# Redesigning an antibody Fv against a muconolactone isomerase domain protein

The starting design is an antibody Fv that sits against a mostly helical surface of its target, a muconolactone isomerase domain-containing protein from Actinomycetes. All structures and binding outcomes here are predictions from modeled complexes, not measurements.

Target: MRMMLKAQLDTPTATKGIQDGSLPSQLQSVLETLKPEAAYFGPGGGARTCYLVFDMADPSQLPKISEPFFALNANVEIFPVMDQTDLQKGLSSLTG

Starting design: VH: QVQLQQSGPDVVRPGVSVKISCKGSGYTFTDYNTHWVKQSHAKSLEWIGVINPELGTTKYNQKFKGKAAITVDKSSSTAYLELARLTSEDSAIYYCASKGILGGSPYWGQGTSVTVSS VL: DIVLTQSPATLSVTPGDSVSLSCRASQTIYEGLHWYQQKSHESPRLLIKYAEHLASGIPSRFSGSGSGTDFTLSINSVETEDFGMYFCQQHYTYPWTFGAGTKLELK

Folding the sequences together gives this model.
């Protein structure tokens, strides 16, 4: 299932993690494990925010996916999303 | 092909300085941090420090502050390690290692032997 | 500084044996650990990245596991080319630190 993870990082924690190397290390580990189809980084709502689009085969993956961000005191949202092809398929089932 | 090519071995007298080069190829040099590692004859590995080649910013292991200086020349994709006021304790193999800022595998140079001899 | 403790210091085996090497961190490093092999007069060779991910070109008889403070490198059916030194390295926080190594040698 195609999922979006949105993580808004705690600014003091993220700043410390940049200085001591732990934020790059944690992000690199997540990217190596998750292998997302897309990843975006930028300021959002006044804080460093990342957006990861990935495939989640089973809900039991949630703790492993989420924990690196919770360890950074991030505000985490994870929800299903569609790409353009997914949306076309979904709309076709409604118009039949 | 990622390659890190280091300069050749040096035999020097105590009290002088040496400058080791590490030329990177097969990757975008500014997308990778360059690290330096010392391996003494006792086989121990010690991290010296790192440079971000885009910003020129460095961090050093406290043990090597005042001994080591890390610099970069972006135009030649080359990082440098300068070691000052050499003593016999500085005799070691020195490695550069390149690690992507956003992940991936670290890549190692072939090592540069420095021998401090009177 | 984060101390990495490797055990055993030396492991004597016969080709075909399966072995496990231990690395323990003095504080949590999450998955911020690499495993290296180093043979005499060579640079370190990356085996396992981020605790459990096999590096490119490394045989599948090598595997890594662990998270937090306790990490294991496993070699299934040791081959003669596997003898040498094995180091763990934490890259979670500066300064990077290395274990003292485990020597894998012929019995």
């Amino acid at each position: 299932m195609r999922m979006m993870l949105k993580a808004q990082l705690d600014t003091p924690t993220a700043t410390k993690g940049i200085q001591d190397g732990s934020l790059p290390s944690q992000l690199q580990s997540v990217l190596e494990t998750l292998k997302p189809e897309a990843a975006y980084f930028g300021p959002g709502g006044g804080a460093r925010t990342c957006y990861l689009v990935f495939d989640m085969a089973d809900p039991s993956q949630l703790p492993k996916i989420s924990e690196p961000f919770f360890a950074l005191n991030a505000n985490v949202e994870i929800f299903p999303v569609m790409d353009q092809t997914d949306l076309q398929k979904g709309l076709s089932s409604l118009t039949g | 092909q990622v390659q890190l090519q280091q300069s050749g071995p040096d035999v020097v007298r105590p009290g002088v300085s040496v400058k080791i080069s590490c030329k990177g190829s097969g990757y975008t040099f500014t997308d990778y941090n360059t690290h330096w590692v010392k391996q003494s004859h006792a086989k121990s590995l010690e991290w010296i420090g790192v440079i971000n080649p885009e910003l020129g910013t460095t961090k050093y292991n406290q043990k090597f502050k005042g001994k080591a200086a890390i610099t970069v020349d972006k135009s030649s994709s080359t990082a440098y390690l300068e070691l000052a006021r050499l003593t016999s304790e500085d005799s070691a193999i020195y490695y550069c290692a390149s690690k992507g800022i956003l992940g991936g595998s670290p890549y190692w140079g072939q090592g540069t032997s420095v021998t401090v001899s009177s | 500084d984060i101390v990495l403790t490797q055990s055993p210091a030396t492991l004597s085996v016969t080709p075909g044996d399966s072995v496990s090497l231990s690395c323990r961190a003095s504080q949590t490093i999450y998955e911020g650990l690499h495993w290296y092999q180093q043979k005499s007069h060579e640079s370190p060779r990356l085996l396992i990245k981020y605790a459990e991910h096999l590096a490119s070109g490394i045989p599948s008889r090598f595997s890594g596991s662990g998270s937090g403070t306790d990490f294991t490198l496993s070699i299934n059916s040791v081959e003669t080319e596997d003898f040498g030194m094995y180091f763990c390295q934490q890259h979670y926080t500066y300064p990077w630190t290395f274990g003292a190594g485990t020597k894998l040698e012929l019995k």

Numbering runs sequentially along each chain, rather than by an antibody scheme, and binder residues are marked VH or VL.

VL supplies most of the interface. Its CDR-L3 follows the target from Asp20 to Ser25, largely through backbone hydrogen bonds, while CDR-L2 covers target Gln28 to Thr33. VL Lys49 and VL Glu52 form salt bridges with target Glu32 and Lys64, respectively. On the VH side, CDR-H3 hydrogen bonds to target Gln28, and VH Lys59 reaches the backbone of target Gln19.

Each trial modifies the baseline, meaning the best design so far.

## Trial 1: VH Ile101Val + VH Ser105Asp + VL Tyr30Leu

These substitutions leave predicted binding about the same, so the starting design remains the baseline. In CDR-H3, VH Val101 keeps isoleucine's backbone hydrogen bond to target Gln28, although neighboring VH Gly100 loses its own. VH position 105 has no steady contact as either serine or aspartate. In CDR-L1, VL Tyr30 lies against target Gln26 and Ala71, whereas the shorter leucine reaches only Gln26.

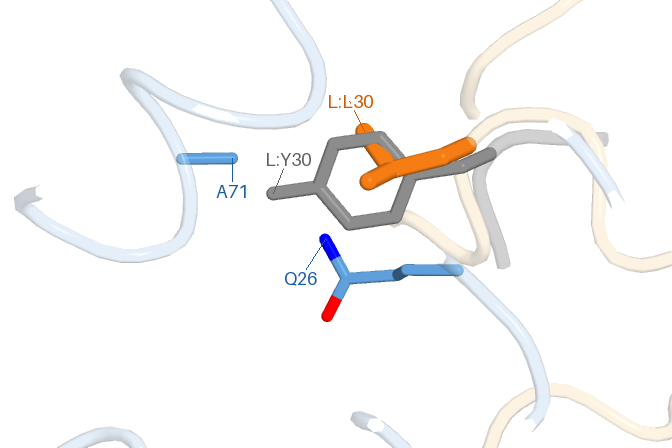
VL Tyr30Leu beside target Gln26 and Ala71, with the old side chain in gray, the new one in orange and target residues in blue. These views use one predicted model apiece and draw its polar contacts as dashes; the discussion ignores those that don't recur across predictions.

## Trial 2: VL Tyr50Phe + VL Thr93Arg

This pair is predicted to boost binding and is carried forward. In CDR-L2, VL Phe50 gives up tyrosine's hydrogen bond to target Gln28, but its ring still rests on Gln28, Ser29 and Glu32. In CDR-L3, VL Thr93 hydrogen bonds to the backbone of target Asp20, while arginine lies along that residue and forms a salt bridge with it. Elsewhere, VH Leu102 gains contact with target Phe41.

The new charge pair is a plausible source of the gain, though neither substitution is tested alone.

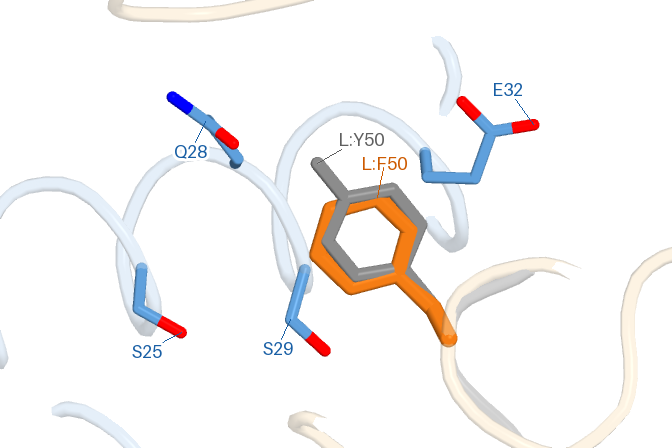
VL Tyr50Phe with target Ser25, Gln28, Ser29 and Glu32.

## Trial 3: VH Leu102Gly + VL Tyr30Ile + VL Tyr94Leu

The resulting design is a far poorer predicted binder and is set aside. It cannot be placed reliably on the target, so only the old contacts offer clues. VH Leu102 in CDR-H3 meets target Leu27 and Phe41, a hydrophobic contact that glycine has no side chain to make. VL Tyr94 in CDR-L3 covers target Asp20 and Gly21 and bonds backbone to backbone with Asp20, while VL Tyr30 only grazes target Gln26. Losing the leucine or the CDR-L3 ring could be costly, but the effects cannot be separated.

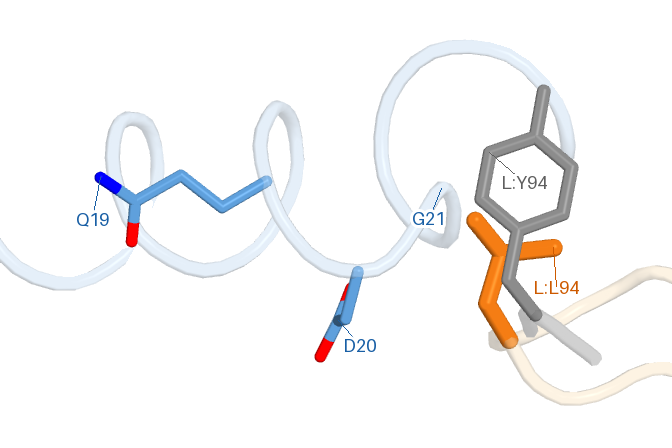
VL Tyr94Leu near target Gln19, Asp20 and Gly21.

## Trial 4: VL Tyr30Leu

On its own, VL Tyr30Leu underperforms in silico, and the baseline stands. Leucine makes fuller contact with target Gln26 than tyrosine does, and VL Glu52 regains its salt bridge to target Lys64. However, VH Leu102 loses contact with target Phe41. That hydrophobic loss may outweigh the gains, a reason to look beyond the substituted site.

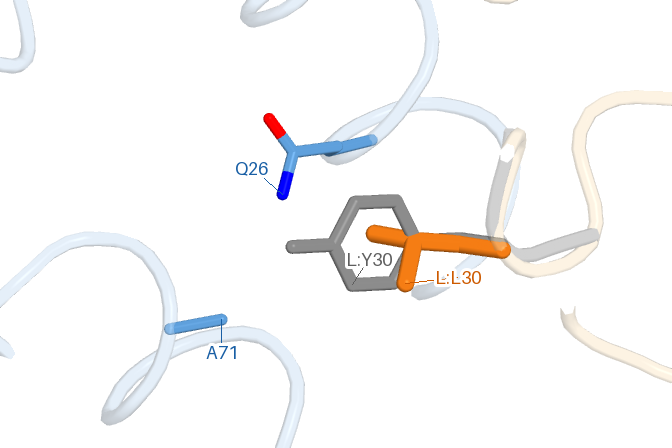
VL Tyr30Leu with target Gln26 and Ala71.

## Trial 5: VH Gly100Glu + VL Tyr92Ser + VL Tyr94Asn

Together, these substitutions are predicted to diminish binding sharply, and none is kept. The modeled complex is too uncertain to show new contacts. In the baseline, VL Tyr92 leans on target Ser22 and Gln26, VL Tyr94 leans on target Asp20 and Gly21, and both pair their backbones with the target's. Small polar side chains may be unable to support that arrangement. VH Gly100 hydrogen bonds to target Gln28 through its backbone, and glutamate could crowd the spot or reshape CDR-H3.

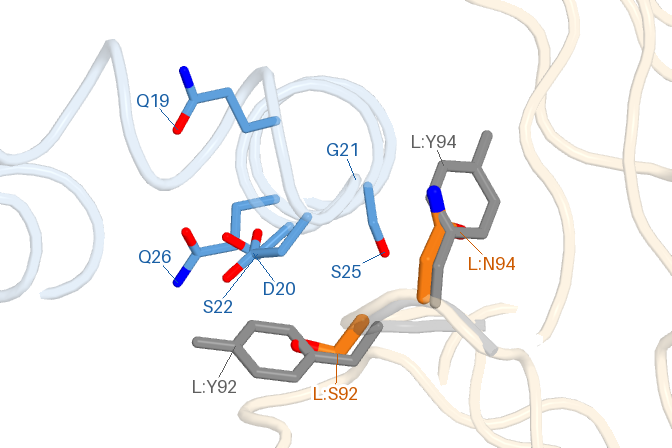
VL Tyr92Ser + VL Tyr94Asn along target Asp20, Gly21, Ser22 and Gln26.

## Trial 6: VH Ile101Leu + VL Phe50Trp + VL Arg93Asn

This combination underperforms by a wide margin in silico and is dropped. No dependable bound arrangement emerges. Neutral asparagine cannot keep the salt bridge from VL Arg93 to target Asp20, and tryptophan may be too bulky where VL Phe50 meets target Gln28, Ser29 and Glu32. VH Ile101 uses its backbone to bond with target Gln28, which leucine could in principle also do. Which change matters most is unresolved.

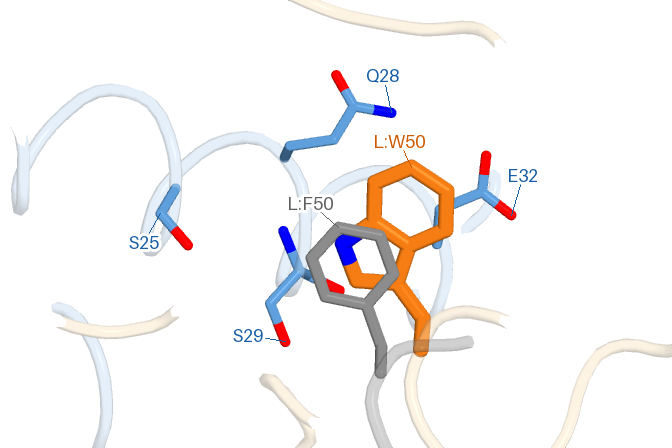
VL Phe50Trp beside target Ser25, Gln28, Ser29 and Glu32.

## Trial 7: VL Tyr30Val

VL Tyr30Val yields a poorer predicted binder, so tyrosine stays. Both side chains merely brush target Gln26, and the contacts do not explain the decline.

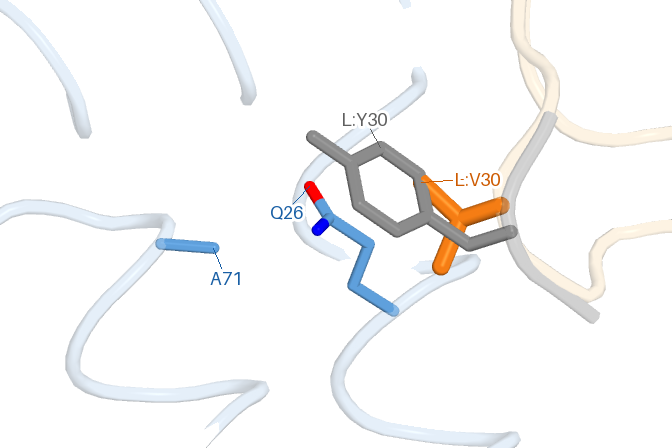
VL Tyr30Val near target Gln26 and Ala71.

## Trial 8: VH Leu102Gly + VL Lys49His + VL Tyr94Arg

Predicted binding is greatly diminished by this set, which is discarded. The Fv's position becomes uncertain, leaving its new contacts unknown. Glycine again removes the side chain with which VH Leu102 reaches target Leu27 and Phe41. Histidine, shorter and mostly neutral, is unlikely to preserve the salt bridge from framework residue VL Lys49 to target Glu32.

Arginine might seem suited to target Asp20, but it replaces the flat VL Tyr94 ring lying over Asp20 and Gly21. All the designs so far that lack this tyrosine fare very poorly, though each carries other substitutions.

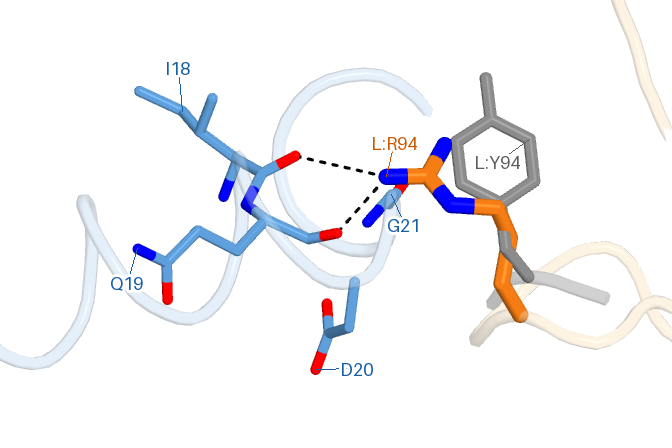
VL Tyr94Arg with target Ile18, Gln19, Asp20 and Gly21.

## Trial 9: VL His91Gln

VL His91Gln outperforms the baseline in silico and is adopted. The histidine, in CDR-L3, hydrogen bonds to target Ser25 through both backbone and side chain. Glutamine retains the backbone bond and directs its side chain to target Gln28. Its flexible amide, able to donate and accept hydrogen bonds, probably fits this polar helix face better than the rigid ring.

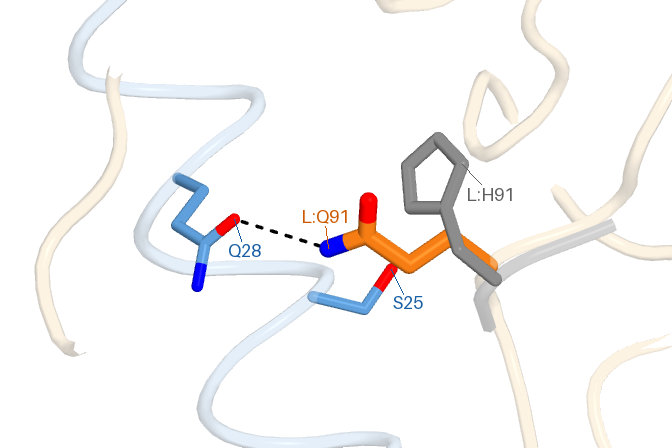
VL His91Gln with target Ser25 and Gln28.

## Trial 10: VH Gly103Lys + VL Glu31Asp + VL Gly32Leu

With these substitutions the Fv is a better predicted binder and becomes the baseline. In CDR-L1, VL Glu31 only skims target Ser29, whereas the shorter aspartate hydrogen bonds to it. VL Gly32 hardly reaches target Ser25, but leucine settles against Ser25 and Gln26. VH position 103 has only marginal contact with target Gln28 before and after.

Elsewhere, VH Leu102 picks up target Pro24, and VL Gln91 adds a side-chain hydrogen bond to target Ser25. VH Ile101 loses its backbone bond to target Gln28, and VL Tyr92 leaves target Gln26. A snugger CDR-L1 is a reasonable explanation, although no substitution can be credited individually.

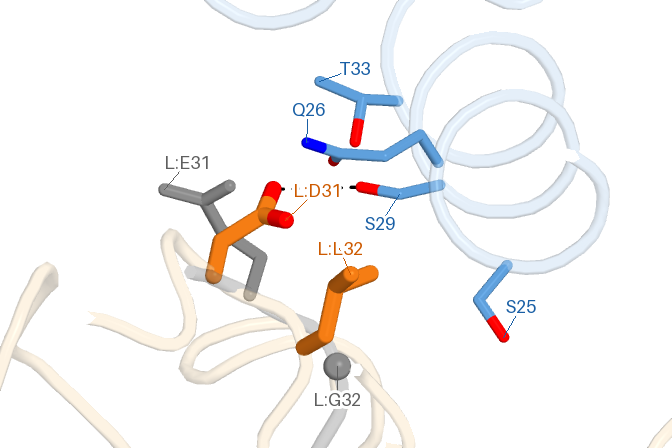
VL Glu31Asp + VL Gly32Leu beside target Ser25, Gln26, Ser29 and Thr33.

## Trial 11: VL Tyr30Leu

In this background, VL Tyr30Leu performs about evenly with the baseline in silico and is not retained. Tyrosine now rests on target Ala71, while leucine favors target Gln26, and VL Tyr92 loses both its backbone bond and its packing with target Ser22. The same substitution diminishes predicted binding in trial 4, so its effect appears to depend on the surrounding residues.

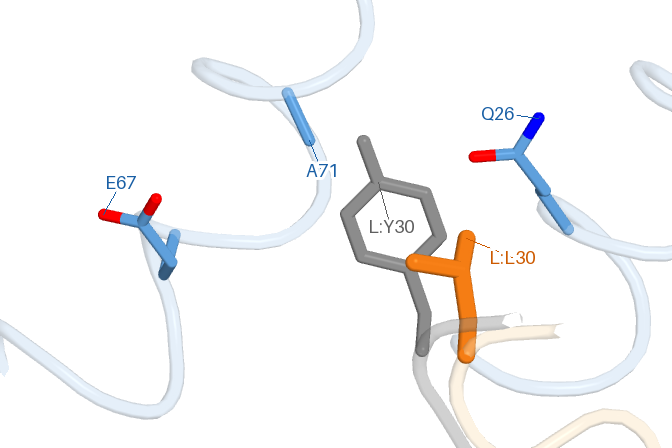
VL Tyr30Leu among target Gln26, Glu67 and Ala71.

## Trial 12: VL Phe50Ser

VL Phe50Ser is predicted to diminish binding greatly, and phenylalanine stays. The ring spans target Gln28, Ser29 and Glu32, whereas serine makes only glancing contact with the latter two. VL Gln91 also loses its side-chain hydrogen bonds to target Ser25 and Gln28. This lone substitution suggests that the ring both covers the helix and helps organize nearby polar contacts.

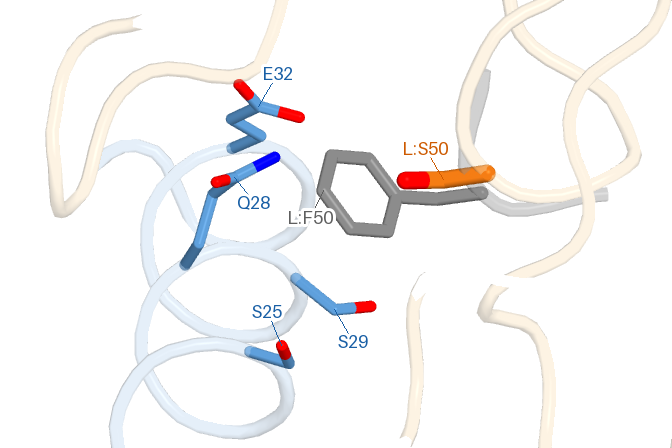
VL Phe50Ser with target Ser25, Gln28, Ser29 and Glu32.

## Trial 13: VL Arg93Lys

Predicted binding is essentially unchanged by VL Arg93Lys, so the baseline keeps arginine. Lysine preserves the close contact and salt bridge with target Asp20 and also reaches Ser22, while VH Gly104 gains a backbone hydrogen bond to target Glu32. A long, positively charged side chain seems to matter more here than which one supplies the charge.

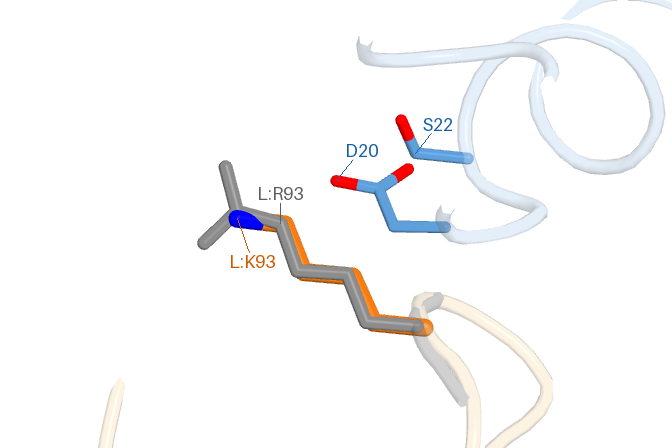
VL Arg93Lys near target Asp20 and Ser22.

## Trial 14: VH Glu54Asp + VH Ile101Val + VL Tyr30Leu

This variant is a comparable predicted binder, and the baseline holds. VH position 54, in CDR-H2, makes no lasting contact in either form. VH Val101 nestles against target Pro24, where isoleucine only brushes Pro24 and Gln28. VL Leu30 again trades target Ala71 for Gln26. Meanwhile, VL Tyr92 loses its hold on target Ser22, and VL Arg93 loses its salt bridge to target Asp20. Gains may offset losses, and that salt bridge appears dispensable in this setting.

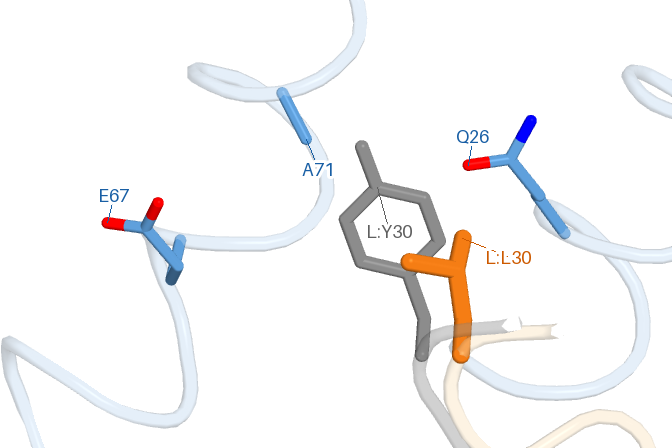
VL Tyr30Leu beside target Gln26, Glu67 and Ala71.

## Trial 15: VH Lys59Gln + VH Leu102Tyr

The pair underperforms in silico and is left out. In CDR-H2, VH Lys59 hydrogen bonds to both the backbone and side chain of target Gln19, while glutamine keeps only the backbone bond. VH Leu102 fits against target Pro24 and Leu31, but the larger tyrosine retains only Leu31. Either loss could account for the result.

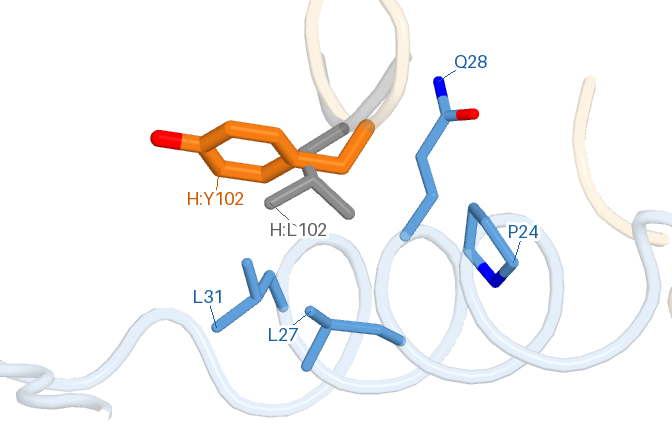
VH Leu102Tyr with target Pro24, Leu27, Gln28 and Leu31.

## The final design

The best design comes from trial 10 and carries VH Gly103Lys + VL Glu31Asp + VL Gly32Leu + VL Tyr50Phe + VL His91Gln + VL Thr93Arg. It is a far better predicted binder than the start, with an interface modeled at moderate confidence.

Final design: VH: QVQLQQSGPDVVRPGVSVKISCKGSGYTFTDYNTHWVKQSHAKSLEWIGVINPELGTTKYNQKFKGKAAITVDKSSSTAYLELARLTSEDSAIYYCASKGILKGSPYWGQGTSVTVSS VL: DIVLTQSPATLSVTPGDSVSLSCRASQTIYDLLHWYQQKSHESPRLLIKFAEHLASGIPSRFSGSGSGTDFTLSINSVETEDFGMYFCQQQYRYPWTFGAGTKLELK

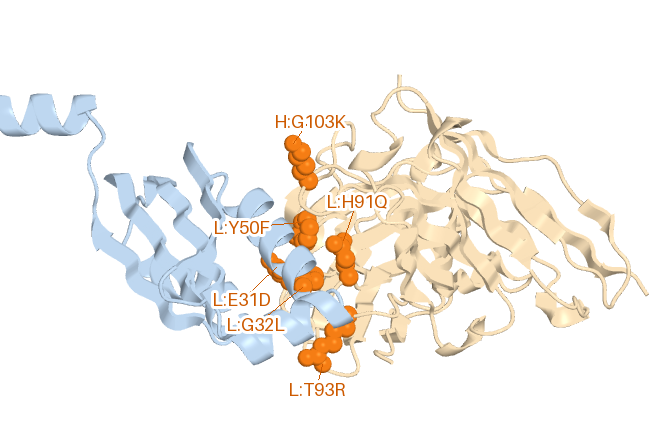
The whole final complex, with the target in pale blue, the binder in pale orange and side chains that differ from the start as orange spheres.

## What this target wants from a binder

The predictions favor covering the target helix from Ser25 to Glu32 with a mix of packing and hydrogen bonds. The clearest evidence supports phenylalanine at VL 50 and glutamine at VL 91. Aspartate at VL 31 and leucine at VL 32 extend that coverage, though they are favored only as a group with VH Lys103.

Around target Asp20 to Ser22, the favored designs keep tyrosines at VL 92 and VL 94, with arginine or lysine between them. They also retain VH Leu102 against the target's hydrophobic residues, VH Lys59 at target Gln19 and VL Lys49 opposite target Glu32, although these are only ever changed in combination.

The predictions argue against shrinking VL Phe50 to serine, and against combined changes that strip the CDR-L3 rings or the VH Leu102 side chain. Tryptophan at VL 50 is suspect but untested alone. At VL 30, they favor keeping tyrosine, since designs with smaller aliphatic side chains there at best match it.